# Mutations in a minibinder against a bacterial antibiotic biosynthesis monooxygenase

Target, a bacterial antibiotic biosynthesis monooxygenase: MTAYNVVRMRVKEGREQDFIDRNWQVDPELMKGLKRISIVSTGDRNYCLIGEWEDAEAIAGAGPIMISALDTFRDTLEDLGLGTGVTEAMSGEAVIVGYGKGESP

Starting binder, 79 residues: NEEKEEKYKKLLSLMQEMIEMVKDNAELEEAEKVYEEIISLMEEIIEIAKEEGDSYMMEVVAFFKSQLNLLYPKAKRQQ

Predicted structure:
Amino acid sequence: MTAYNVVRMRVKEGREQDFIDRNWQVDPELMKGLKRISIVSTGDRNYCLIGEWEDAEAIAGAGPIMISALDTFRDTLEDLGLGTGVTEAMSGEAVIVGYGKGESP
Amino acid sequence: NEEKEEKYKKLLSLMQEMIEMVKDNAELEEAEKVYEEIISLMEEIIEIAKEEGDSYMMEVVAFFKSQLNLLYPKAKRQQ
């Protein structure tokens, strides 16, 4: 079942270009089962990374790699003040897929 | 802290074991044992990280907990 992860971050003032540049350098080929990543600007230096994956096992299997990737741009991020550090992450299997007029799973 | 690092390596191994159990449709009893072992280990790591002020490790454990919350319900559904 197609699965998604969402990672919220807030980028330090003056560091947004570094954040974007370093994220372009992350090699998606290292993340087996990854179908697509989008990084969305939500205003006030807030960003959401949205990953679409073949299944939940692929997200979990990429865990160490995702941490390593985060470490390459961690210094561009603010602590969110939530007790979870610089990211707020969630993931899940899709309960509805193909609701729009786009790609099929 | 050598103890914390050894526990973290064990956590990674157990997470991989859970992934394989989901892929292989392992018995619920087996998956439940690994799940509980992971939870206990996460608590141990968090206690050490709190004592040391290691916010990085607390972050990392929280991240793996979100992965576990994705994997374990799937293992249960495969029964």
């Amino acid at each position: 079942m197609t699965a998604y992860n969402v990672v919220r971050m807030r980028v330090k003032e003056g560091r947004e270009q570094d954040f974007i540049d370093r994220n372009w350098q992350v090699d998606p080929e290292l993340m087996k089962g990854l179908k697509r990543i989008s990084i969305v600007s939500t205003g006030d230096r807030n960003y959401c990374l949205i990953g679409e994956w073949e299944d939940a096992e692929a997200i979990a299997g990429a865990g160490p790699i995702m941490i390593s990737a985060l470490d390459t741009f961690r210094d561009t991020l603010e602590d969110l003040g939530l007790g979870t550090g610089v990211t707020e992450a969630m993931s899940g299997e899709a309960v509805i897929v193909g609701y729009g007029k786009g790609e099929s799973p | 802290n050598e103890e914390k690092e050894e526990k973290y390596k064990k956590l990674l191994s157990l997470m991989q074991e859970m992934i394989e159990m989901v892929k292989d449709n392992a018995e619920l009893e087996e998956a439940e044992k690994v799940y509980e072992e992971i939870i206990s280990l996460m608590e141990e790591i968090i206690e050490i990280a709190k004592e040391e002020g290691d916010s990085y490790m607390m972050e990392v454990v929280a991240f793996f907990k979100s992965q576990l919350n994705l994997l374990y319900p799937k293992a249960k559904r495969q029964q």

Nothing here is measured; all structures and effects on binding are model predictions.

## I19D/F64K

In the starting binder, the first lead, Ile19 (helix 1) packs against target Ala60, and Phe64 (helix 3) against target Gly63, Pro64 and Ile67. The variant with I19D/F64K is predicted to underperform this lead badly. It has no reliable docking position, probably because charged groups suit these nonpolar contacts poorly.

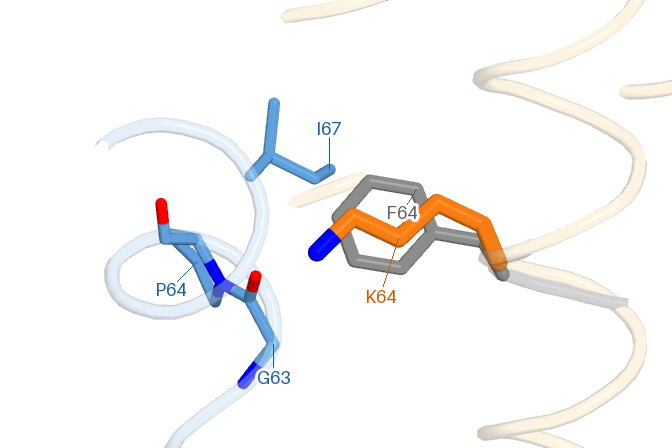
F64K, with the variant laid onto the earlier pose, beside target Gly63, Pro64 and Ile67 (old side chain gray, new orange, target blue). In every panel, a dashed line is a polar contact in that particular model; only those that persist from model to model count as bonds in the text.

## I19R/E59D

Binder Ile19 touches target Ala60. Binder Glu59, in helix 3, forms a salt bridge with target Arg74, hydrogen-bonds to the Val86 backbone and packs against Thr84 and Gly85. I19R/E59D is a heavy predicted loss for binding. No dependable pose emerges. The shorter aspartate may not reach both polar partners, or arginine may fit poorly at Ala60.

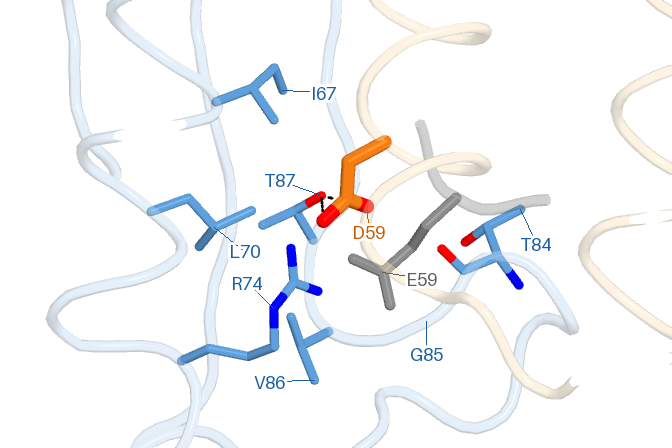
E59D near target Arg74 and Thr84 to Thr87.

## L70Q/K74M

On helix 3, binder Leu70 rests on target Ala56, Ile59, Ser91 and Gly92, while binder Lys74 forms salt bridges with target Glu57 and Glu93. The modelled effect of L70Q/K74M is to reduce binding sharply. The docking becomes uncertain, plausibly because a nonpolar contact turns polar just as two charge pairs disappear.

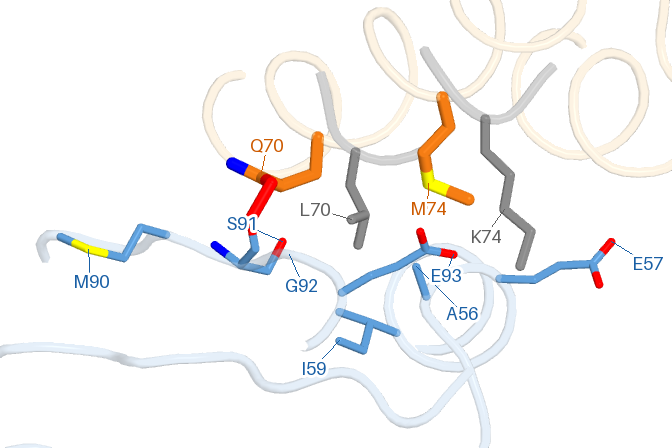
L70Q/K74M near target Ala56, Glu57, Ile59, Ser91 and Glu93.

## K10R

Binder Lys10, in helix 1, makes no consistent target contact. After K10R, the binder is expected to hold the target about as tightly as the current lead does. Arginine keeps the charge and likewise finds no partner. The mutation is not retained.

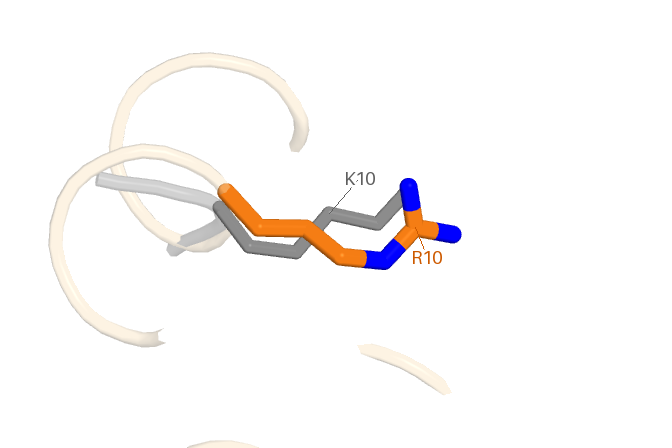
K10R, with no target residue close enough to draw.

## L12K/E59K

Binder Leu12, in helix 1, grazes target Pro64, and binder Glu59 pairs with target Arg74. With L12K/E59K engineered in, the target is predicted to find the binder a much looser partner. No trustworthy pose remains. Charge reversal opposite Arg74 is a likely cause, although this pair cannot separate the two mutations.

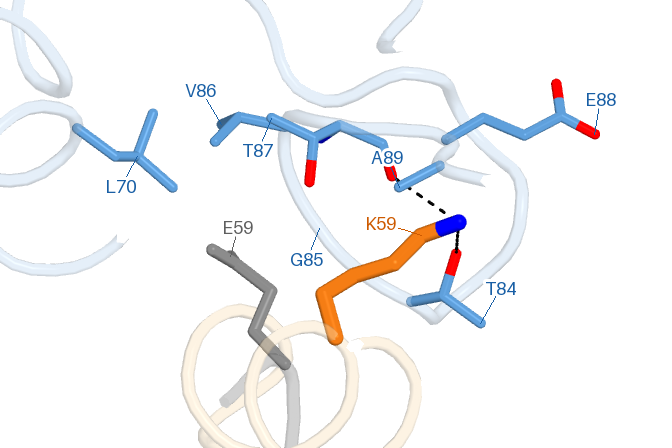
E59K near target Thr84 to Ala89.

## E59K

This variant changes only binder Glu59, the partner of target Arg74 and the Val86 backbone. In silico, E59K should greatly lower affinity. The pose again becomes unreliable, so L12K is not needed for that effect. Lysine presumably repels Arg74 and cannot accept hydrogen bonds as a carboxylate does.

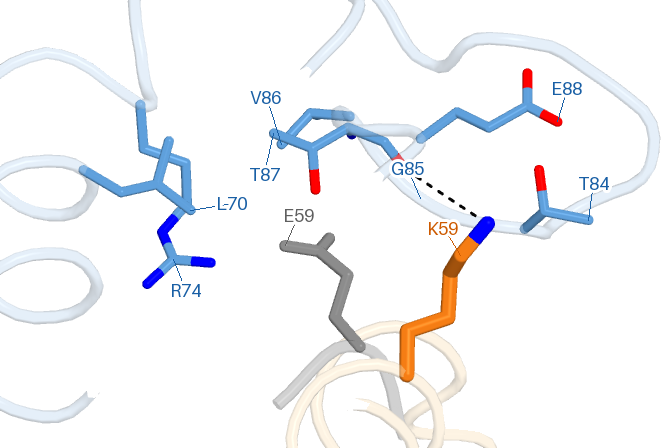
E59K near target Arg74 and Thr84 to Glu88.

## F64Y/S66Q

Binder Phe64 covers target Gly63, Pro64 and Ile67; binder Ser66 only brushes the target strand at Ala89 and Ser91. The variant with F64Y/S66Q is predicted to outbind the current lead and replaces it.

Tyr64 keeps the contacts with Gly63 and Ile67. Gln66 hydrogen-bonds to the Ala89 backbone, and binder Gln67 gains a bond to Ser91. Binder Phe63 and Leu70 lose contact with target Ile67 and Ile59, respectively. Glutamine's longer reach to the strand may outweigh the lost packing, though neither mutation is tested alone.

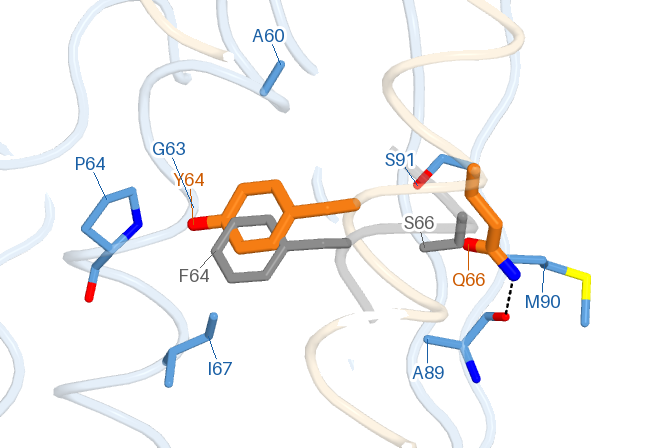
F64Y/S66Q near target Gly63, Pro64, Ile67 and Ala89 to Ser91.

## K74R

Binder Lys74 packs against target Ala56 and Glu93 and forms salt bridges with Glu57 and Glu93. K74R is a computed loss for binding. The arginine makes no stable target contact, suggesting that positive charge is insufficient without a geometry that fits between the glutamates.

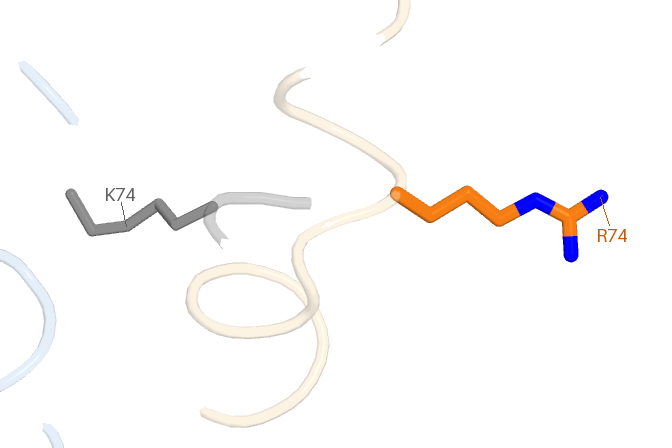
K74R, with the old binder laid onto the new pose and no target residue close enough to draw.

## I19Y/E59I

Binder Ile19 meets target Ala60. Binder Glu59 pairs with target Arg74 and, in this lead, hydrogen-bonds to both Val86 and Thr87. The predicted effect of I19Y/E59I is to reduce binding severely. The variant cannot be docked with confidence. Isoleucine can make none of glutamate's side-chain polar bonds, and the bulk of Tyr19 may also contribute.

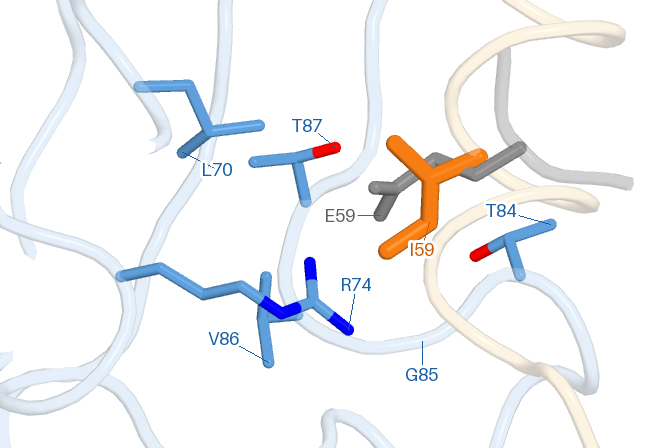
E59I near target Arg74 and Thr84 to Thr87.

## I19Y/Q67L

Binder Ile19 and Gln67 both touch target Ala60, and Gln67 hydrogen-bonds to target Ser91. After I19Y/Q67L, the binder is expected to hold the target more loosely than the current lead does.

Tyr19 lies against target Glu57 instead of Ala60, and Leu67 packs on target Ile59 and Ala60. Binder Phe63 gains contacts with target Ile67 and Ala89, while binder Gln66 shifts its backbone partner from Ala89 to Ser91. The added packing apparently does not compensate for losing the Ile19 contact, the Gln67 bond, or both.

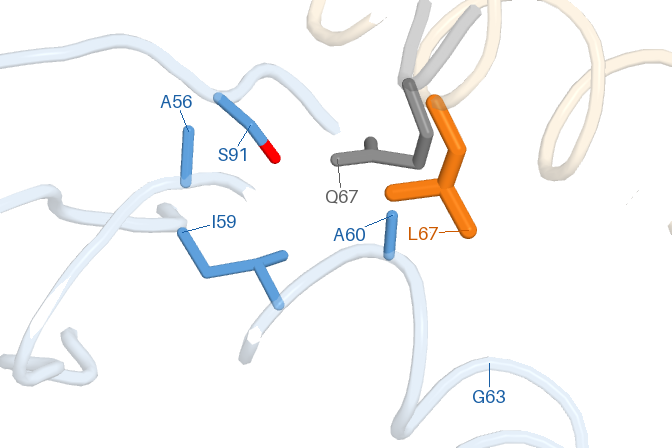
Q67L near target Ile59, Ala60 and Ser91.

## Y56F/Y64Q

Binder Tyr56, in helix 3, hydrogen-bonds to target Asp71 and packs against Asp71 and Arg74; binder Tyr64 rests on target Gly63 and Ile67. With Y56F/Y64Q introduced, the target is predicted to find the binder a looser partner. The pose is uncertain. Removing the hydroxyl at 56 or the ring at 64 could each account for this.

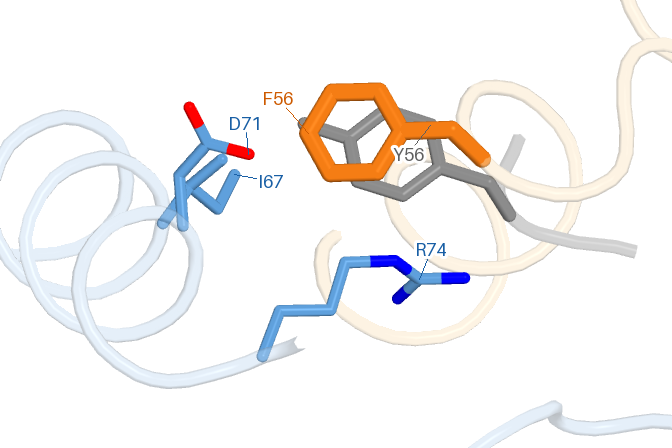
Y56F near target Ile67, Asp71 and Arg74.

## E27P/V60K

Binder Glu27 sits in a loop with no regular target contact, and binder Val60, in helix 3, touches target Ile67. In silico, E27P/V60K should raise affinity, and the variant becomes the current lead. Lys60 still packs on Ile67, presumably through its aliphatic stem, and Pro27 gains no partner. Proline might stiffen the loop, but the contacts do not explain the gain.

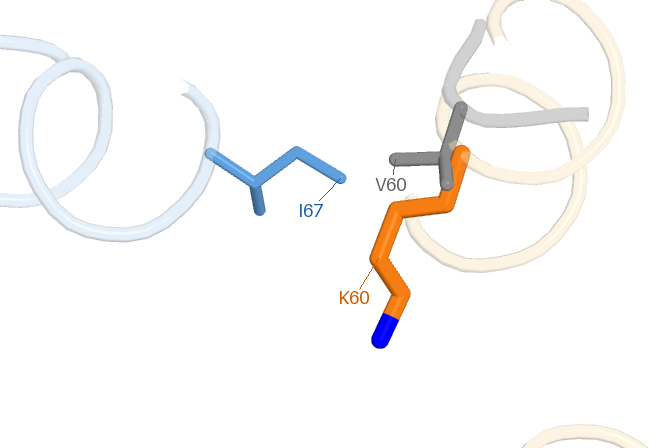
V60K beside target Ile67.

## P73R

Binder Pro73, within helix 3, has no lasting contact with the target. The variant with P73R is predicted to outbind the current lead and is carried forward.

Arg73 hydrogen-bonds to the backbone of target Ser91. Binder Ala62 now touches target Thr84, binder Phe63 regains target Ile67, and binder Gln66 trades its bond to Ala89 for packing. The gain may come from the new link to the strand, from removing a helix-disrupting proline, or from both.

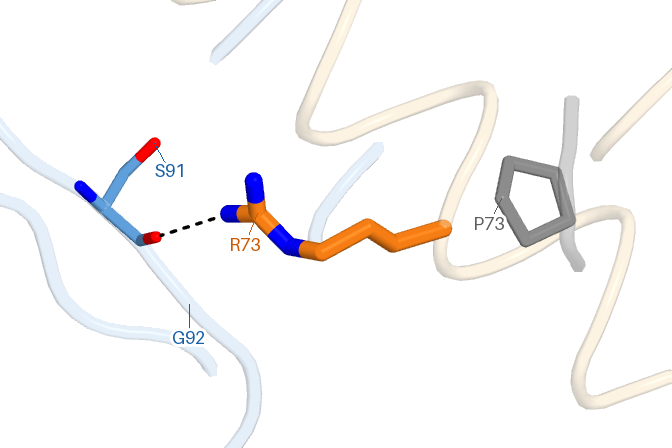
P73R near target Ser91 and Gly92.

## N1S/L68E

Neither binder Asn1, at the terminus, nor binder Leu68, in helix 3, consistently touches the target. N1S/L68E is a predicted gain for binding and becomes the current lead.

Ser1 has no partner, and Glu68 only skims target Ala60. Binder Ile19, Phe63 and Tyr64 gain contacts with target Glu57, Ala89 and Pro64, respectively. Binder Phe63 leaves Gly63, and binder Gln67 loses a bond to the target Ile59 backbone. The benefit seems indirect, perhaps a small resettling of the helices.

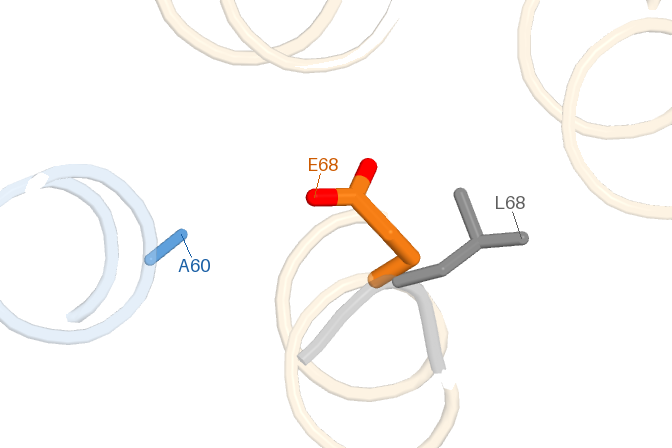
L68E beside target Ala60.

## K60V/K74G

Binder Lys60 touches target Ile67; binder Lys74 packs against target Glu57 and Glu93 and forms a salt bridge with Glu57. The computed effect of K60V/K74G is to reduce binding.

Val60 keeps the Ile67 contact, but Gly74 scarcely reaches Glu93. Binder Glu59 loses its bond to Val86 and approaches the like-charged target Asp79. The missing salt bridge is a plausible cause, though reverting position 60 may also matter.

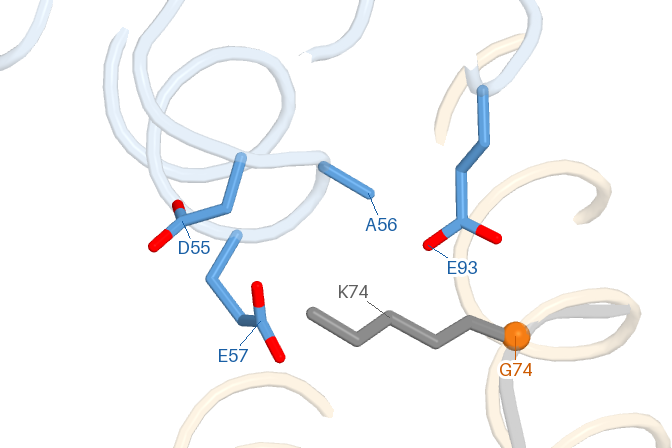
K74G near target Asp55, Ala56, Glu57 and Glu93.

## E59Y/L70M

Binder Glu59 links target Arg74 and the Val86 backbone, and binder Leu70 contacts target Ala56, Ile59, Ser91 and Gly92. After E59Y/L70M, the binder is expected to grip the target more loosely than the current lead does. Met70 keeps all of leucine's partners, while Tyr59 packs on target Ile67, Val86 and Thr87. Aromatic packing probably substitutes only partly for glutamate's polar bonds.

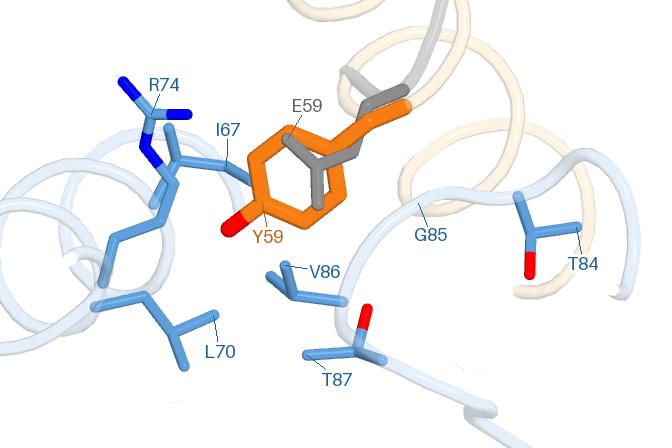
E59Y near target Ile67, Arg74, Val86 and Thr87.

## K60H/R73K

Binder Lys60 lies against target Ile67, and binder Arg73 hydrogen-bonds to the target Ser91 backbone. With K60H/R73K in place, the target is predicted to find the binder a far looser partner.

His60 still touches Ile67, but Lys73 has no stable contact. Binder Tyr56 loses target Asp71, binder Ile19 loses target Glu57, and binder Glu59 nears the like-charged target Asp79. Lysine may lack the reach needed at 73, and histidine may disturb neighboring Tyr56.

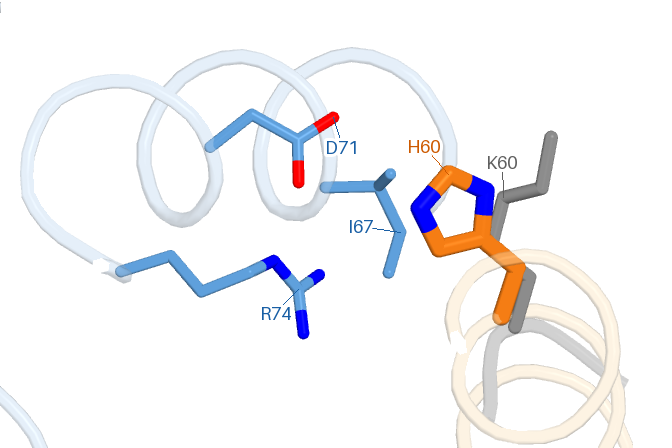
K60H near target Ile67, Asp71 and Arg74.

## Final design and the target's preferences

The best design combines N1S/E27P/V60K/F64Y/S66Q/L68E/P73R. It has a confidently modelled interface and is predicted to bind far better than the starting binder.

Final sequence: SEEKEEKYKKLLSLMQEMIEMVKDNAPLEEAEKVYEEIISLMEEIIEIAKEEGDSYMMEKVAFYKQQENLLYRKAKRQQ

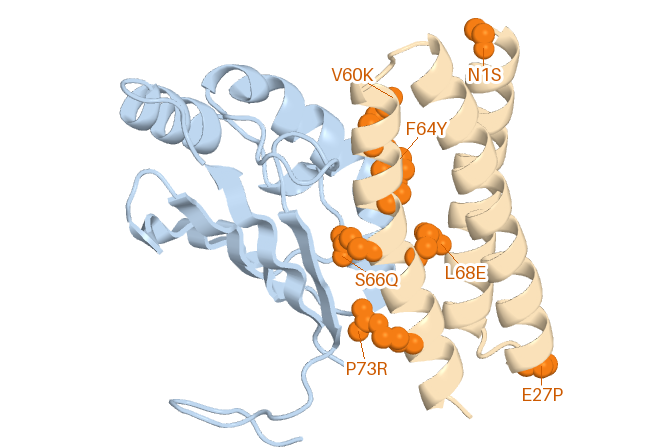
The final complex, with the target pale blue, the binder pale orange and side chains that differ from the start as orange spheres.

The predictions favor an interface carried by helix 3, with a largely nonpolar center and polar anchors at both ends. In the center, they favor aromatic rings at binder positions 63 and 64 over the target's Ile67 region, and aliphatic side chains at 19, 70 and 71 against target Ala56 to Ala60. Positions 63 and 71 are never varied, so their role rests on contacts alone.

At one end, the predictions favor binder Glu59 against target Arg74 and the Val86 backbone, with binder Tyr56 bonded to target Asp71 and Lys60 alongside. At the other, they favor binder Lys74 and the unvaried Arg77 facing target Glu57 and Glu93. Between these, long hydrogen-bonding side chains, binder Gln66 and Arg73, suit the target strand around Ser91.

The clearest changes to avoid, each predicted to weaken binding alone, are charge reversal at binder 59 and arginine at binder 74. Paired mutations also argue against other replacements at those positions, charges at 19, nonaromatic residues at 64, glutamine at 70 and lysine at 73.